# A nanobody interface on an Endozoicomonas signal peptide protein

## The starting design

The target was a signal peptide protein from Endozoicomonas, possibly a single domain of it. All structures and binding effects here were computed, and however plausible, none was measured.

Target sequence: MLRKVLLTASILIMPAISFANGYVGQWHTVNEDTKKAESLVTIWEEGDELKGKIERILDPEARDMVCEKCEGDKKNKKLEGLTFIWGMEKEGSQYDDGKILDPTSGKIYSASMKLIEKGEKLEVRGYLGFAMLGRTQVWVKAE

Starting nanobody: DVQLQASGGGSVQAGGSLRLSCVASQNNMDPHTVGWYRQVPGSQRERVALIWNGIPMYAGSVEGRFTISRDNAKNSIYLQMNNLKPEDSAVYYCRAFSDKEYWGQGTQVTVSS

Numbering runs sequentially along each chain and follows no antibody scheme.

The binder sat across an acidic stretch of the target. Its Thr33 and Arg95 met the target's Asp59, its framework residues Tyr37 and Arg47 met Glu61 and Asp64, and its Phe97 covered Leu58 to Pro60. In CDR2, Leu50, Trp52, Ile55 and Met57 lay on a largely nonpolar patch around the target's Ala62 and Met65. CDR1 reached an edge formed by the target's Thr34, Ala37 and Glu38.

Each variant was built on, and compared with, the best design so far, called the reference. Mutations always name binder residues.

## Asp59 and the neighbouring patch

R95P replaced the CDR3 arginine that formed a salt bridge with the target's Asp59 and lay against Glu61. By the model's reckoning, this variant was a far weaker binder than the reference. It could not be placed reliably on the target. Proline offers no charge to these acids and may also have distorted the backbone.

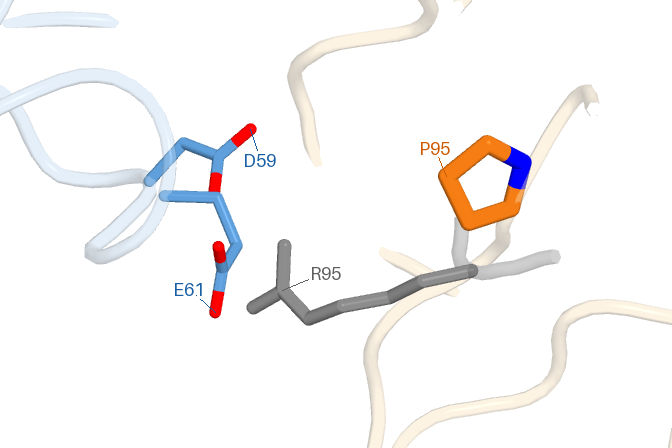
R95P beside the target's Asp59 and Glu61, with the old side chain gray, the new one orange and target residues blue. The close-ups each come from a single predicted structure, whose polar contacts are dashed; only those that persist from model to model count as bonds in the text.

L50V and I55V shortened two CDR2 side chains, the first touching the target's Ala62 and the second Met65, Pro103 and Thr104. It would seem from the prediction that the pair left affinity much lower. No dependable binding position emerged, perhaps because two valines covered too little of the patch.

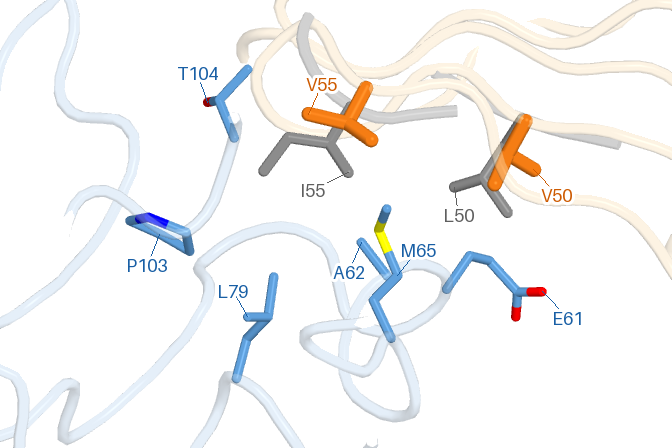
L50V and I55V laid onto the earlier design's pose, near the target's Ala62, Met65, Pro103 and Thr104.

T33V altered the CDR1 threonine that hydrogen-bonded to the target's Asp59. For predicted binding, it was very harmful. Valine still touched Asp59, but the hydrogen bond was gone. The two side chains are nearly the same shape, so the hydroxyl was probably what mattered.

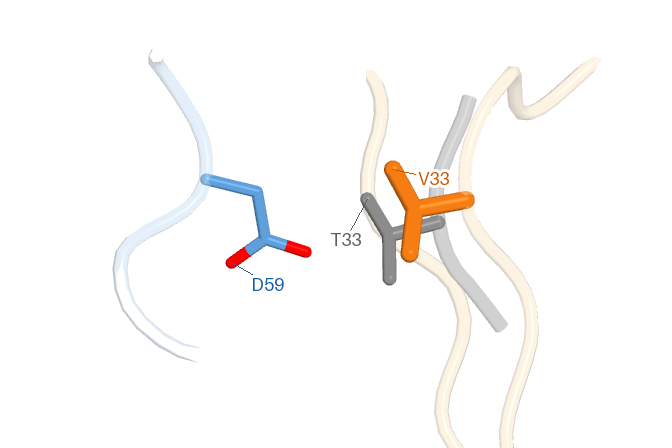
T33V beside the target's Asp59.

T33K and I55D put charges in place of that threonine and of the isoleucine on the target's Met65, Pro103 and Thr104. Carrying both, the binder was predicted to interact far more weakly than the reference. Its placement was uncertain. Lysine may have been too long despite its complementary charge, and aspartate is costly to bury against nonpolar groups.

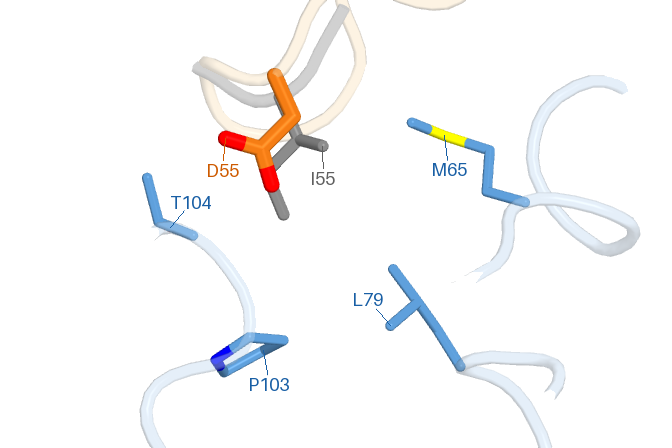
I55D laid onto the earlier design's pose, near the target's Met65, Leu79, Pro103 and Thr104.

L50Y and M57I changed the residues resting on the target's Ala62 and Met65, respectively. The double change badly hurt computed binding. Again the model found no convincing arrangement. A bulky ring or a stiffer, branched side chain could each have spoiled the fit. The starting design remained the reference.

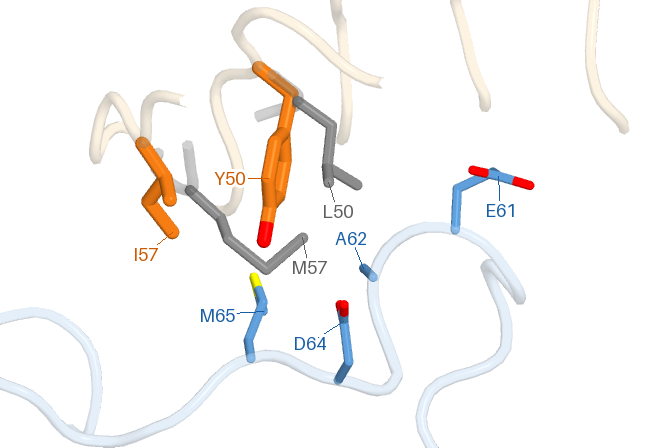
L50Y and M57I near the target's Glu61, Ala62, Asp64 and Met65.

## The CDR1 edge and Met65

D30G removed a side chain that touched the target's Thr34, while L50F enlarged the one on Ala62. By the model's reckoning, this was a weaker binder than the reference. Gly30 only grazed Thr34, although Phe50 added Met65 and the binder's His32 gained contacts with the target's Lys36 and Ala37. Lost cover on Thr34, a looser loop or crowding by the ring may have outweighed those gains.

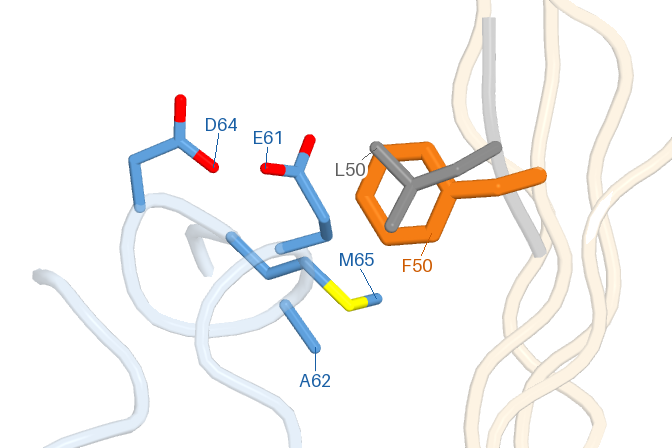
L50F near the target's Glu61, Ala62, Asp64 and Met65.

H32N replaced a histidine that hydrogen-bonded to the backbone of the target's Ala37 and touched Glu38, and M57Q replaced the methionine on Met65. The pair appeared to leave predicted affinity higher. Both amides kept the old contacts and added hydrogen bonds, Asn32 to Thr34 and Gln57 to the backbone of Val66. The binder's Trp52 also reached Glu38. The new bonds plausibly helped, though neither mutation could be credited alone. Both were carried forward.

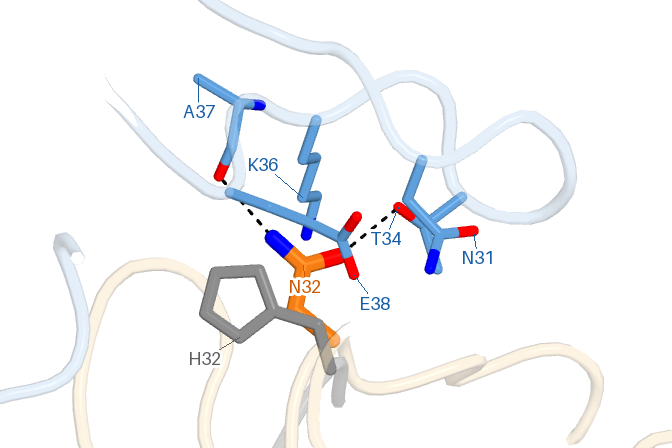
H32N among the target's Asn31, Thr34, Lys36, Ala37 and Glu38.

I55V trimmed the isoleucine on the target's Met65, Pro103 and Thr104, and F97Y added a hydroxyl to the ring over Leu58, Asp59 and Pro60. For modelled binding, the combination was harmful. Both residues kept their partners, and Tyr97 gained a hydrogen bond to the Leu58 backbone. The contacts did not explain the loss, though valine may have filled its space less snugly.

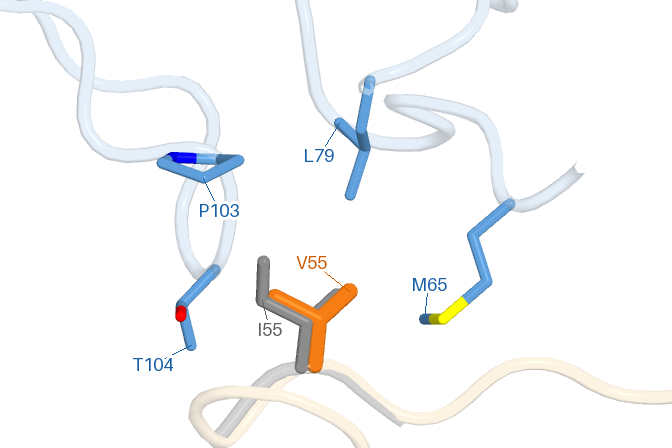
I55V near the target's Met65, Leu79, Pro103 and Thr104.

L50A cut back the leucine, which now touched both Ala62 and Met65 on the target, and G54W enlarged a glycine that skimmed Thr104. Carrying these, the binder formed a weaker predicted interaction than the reference. Ala50 only brushed Met65, and Trp54 made hardly more contact than glycine had. The pair probably gave up useful packing for nothing in return.

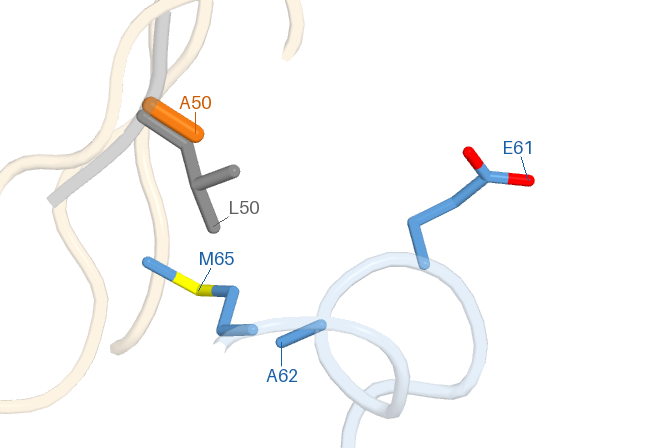
L50A near the target's Glu61, Ala62 and Met65.

I55T made the residue on the target's Met65, Pro103 and Thr104 smaller and polar, and R95K swapped the base paired with Asp59. The change severely hurt predicted binding. Lys95 kept the salt bridge, but Thr55 held only Thr104. The binder's Asn32 gained a hold on Lys36, while its Thr33 and Tyr37 lost their hydrogen bonds to Asp59 and Glu61. This suggested a shift of the whole binder, which either mutation could have caused.

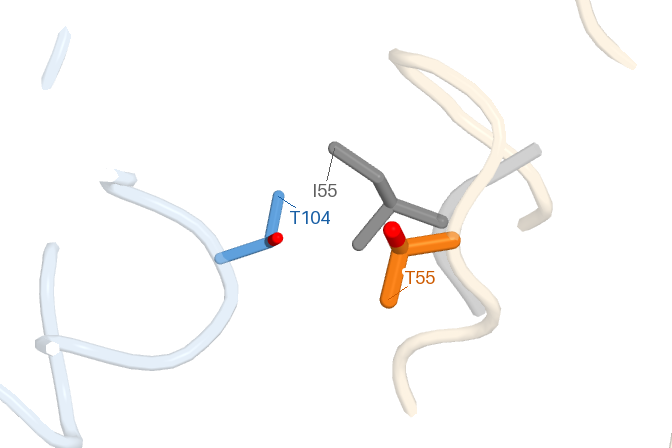
I55T near the target's Thr104, with the old binder laid onto the new pose.

## CDR3 and the Thr34 loop

F97Y was then made alone, at the ring covering the target's Leu58 to Pro60. By the model's reckoning, it was about as good a binder as the reference. The hydrogen bond to the Leu58 backbone reappeared, perhaps only repaying the cost of taking the hydroxyl out of water. This pointed to I55V as the liability in their earlier pairing. Phe97 stayed.

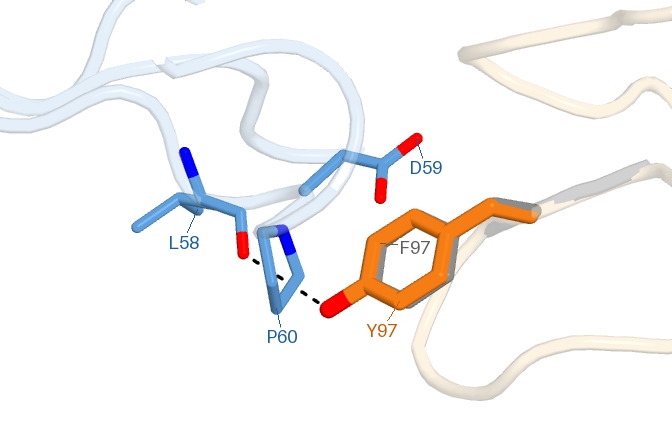
F97Y over the target's Leu58, Asp59 and Pro60.

D30I replaced the CDR1 aspartate lying against the target's Thr34. It would seem that this raised the computed affinity. Ile30 touched the same residue, so the contacts alone gave no explanation. It may have covered the threonine's methyl group better, as glycine could not, while removing a negative charge near the target's Asp33. This variant became the reference.

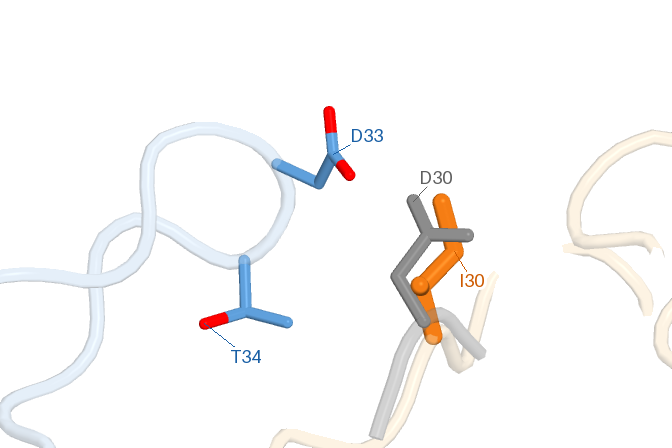
D30I beside the target's Asp33 and Thr34.

K100R changed a CDR3 lysine with no lasting target contact. For predicted binding, it was essentially inconsequential. Arginine kept the charge and likewise found no partner, so it probably had little to influence.

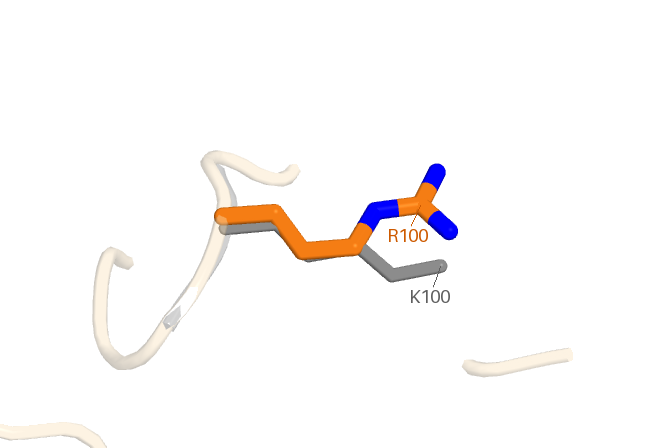
K100R, with no target residue close enough to be drawn.

L50Y returned at the target's Ala62 and Met65, now with S98Y at a serine touching Lys36. Carrying both, the binder had a much weaker modelled interaction than the reference. Tyr50 hydrogen-bonded to Asp59 and reached Glu61, and Tyr98 lay on Thr34. However, the binder's Ile30 left Thr34, and its Asn32 lost the hydrogen bonds to Thr34 and Ala37. The added bulk probably pushed CDR1 out of place.

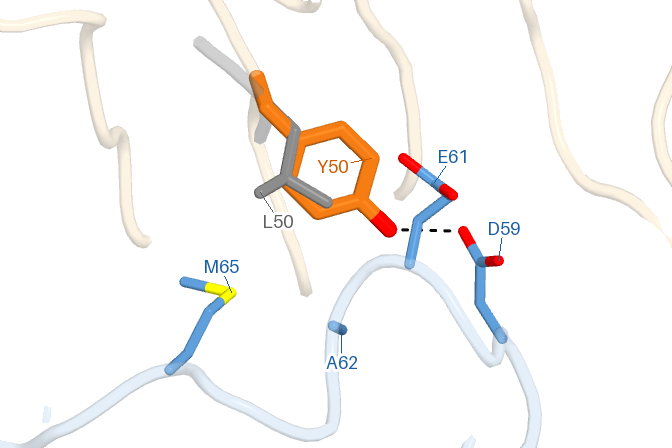
L50Y among the target's Asp59, Glu61, Ala62 and Met65.

## Around Lys36, Glu38 and Met65

Q57N shortened the glutamine on the target's Met65, and D99E lengthened an aspartate salt-bridged to Lys36. The change was roughly neutral for predicted binding. Both residues still touched their partners, but the salt bridge disappeared, as did the contact between the binder's Trp52 and the target's Glu38. Neither seemed essential, and the reference was kept.

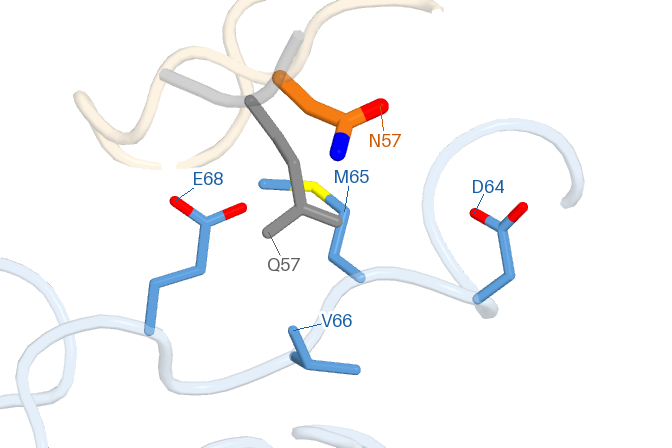
Q57N near the target's Asp64, Met65, Val66 and Glu68.

N32T accompanied D99E, again at the Lys36 salt bridge, and replaced the asparagine hydrogen-bonded to the target's Thr34 and Ala37. By the model's reckoning, this variant roughly matched the reference. Thr32 lay against Lys36 and Glu38 without those bonds, and Glu99 scarcely reached Lys36. New packing may have compensated, or the bonds were worth less than they looked. Neither mutation was adopted here.

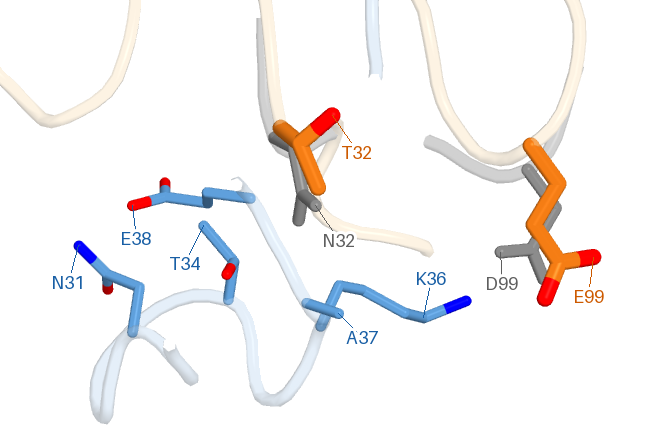
N32T and D99E near the target's Asn31, Thr34, Lys36, Ala37 and Glu38.

T33Y and L50Y put large rings in place of the threonine bonded to the target's Asp59 and the leucine on Ala62 and Met65. The pair appeared to leave predicted affinity far lower. Tyr33 moved to Glu61 and Ala62, abandoning Asp59, and Tyr50 kept only Met65. The binder's Ile30 and Asn32 again lost their grip on the Thr34 loop. There was probably too little room for the rings.

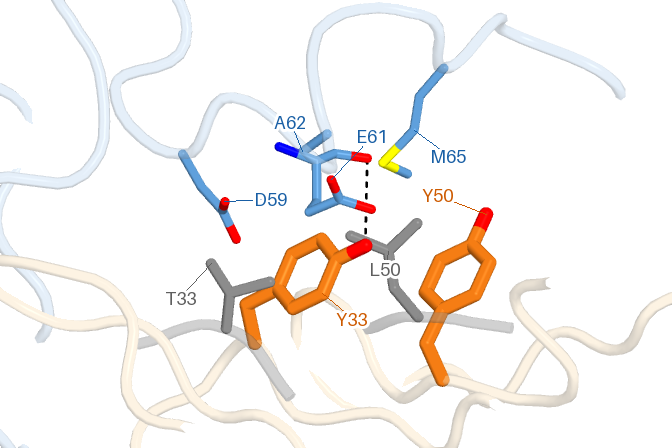
T33Y and L50Y near the target's Asp59, Glu61, Ala62 and Met65.

N53S shortened a CDR2 asparagine resting on the target's Glu38, alongside D99E at the aspartate paired with Lys36. For computed binding, the combination was beneficial. Ser53 hydrogen-bonded to Glu38, while Glu99 touched Lys36 without a salt bridge. Since D99E had appeared in two neutral variants, serine was the likelier source of the gain, although it was never tested alone. Both mutations were kept.

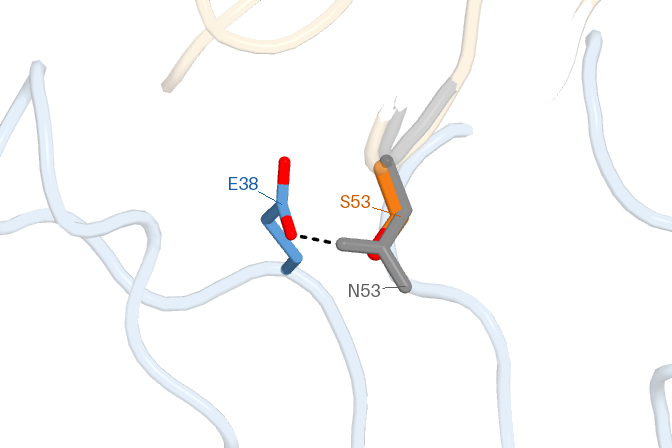
N53S beside the target's Glu38.

## The resulting complex

The best design carried D30I, H32N, N53S, M57Q and D99E. It was predicted to bind far better than the start, with a confidently modelled interface.

Its sequence: DVQLQASGGGSVQAGGSLRLSCVASQNNMIPNTVGWYRQVPGSQRERVALIWSGIPQYAGSVEGRFTISRDNAKNSIYLQMNNLKPEDSAVYYCRAFSEKEYWGQGTQVTVSS

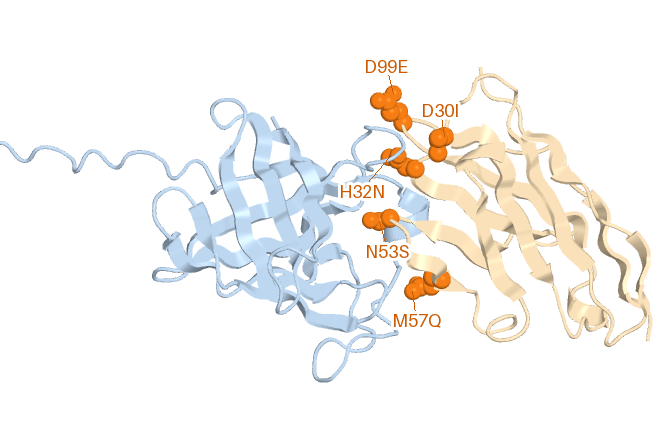
The whole final complex, with the target pale blue, the binder pale orange and side chains that differ from the start as orange spheres.

## What the target wants

The predictions favored a small hydroxyl at binder position 33 and arginine at 95, both facing the target's Asp59. Binder Tyr37 and Arg47 served Glu61 and Asp64, though neither was varied. Either phenylalanine or tyrosine at 97 covered the target's Leu58 to Pro60.

On the Ala62 and Met65 patch, they favored leucine at binder position 50 and isoleucine at 55, flanking the untested but broadly contacting Trp52. Every variant that altered 50 or 55 fared worse, although each carried a second mutation.

The gains came at the edges, with a nonpolar side chain at binder position 30 against the target's Thr34 and, less certainly, a small hydrogen-bond donor at 53 for Glu38. Modest polar residues suited 32 and 57, and conservative swaps at 99 and 100 seemed to matter little. The predictions argued against losing the hydroxyl at 33, placing proline at 95, putting rings at 33 or 50, and using smaller or polar residues at 55.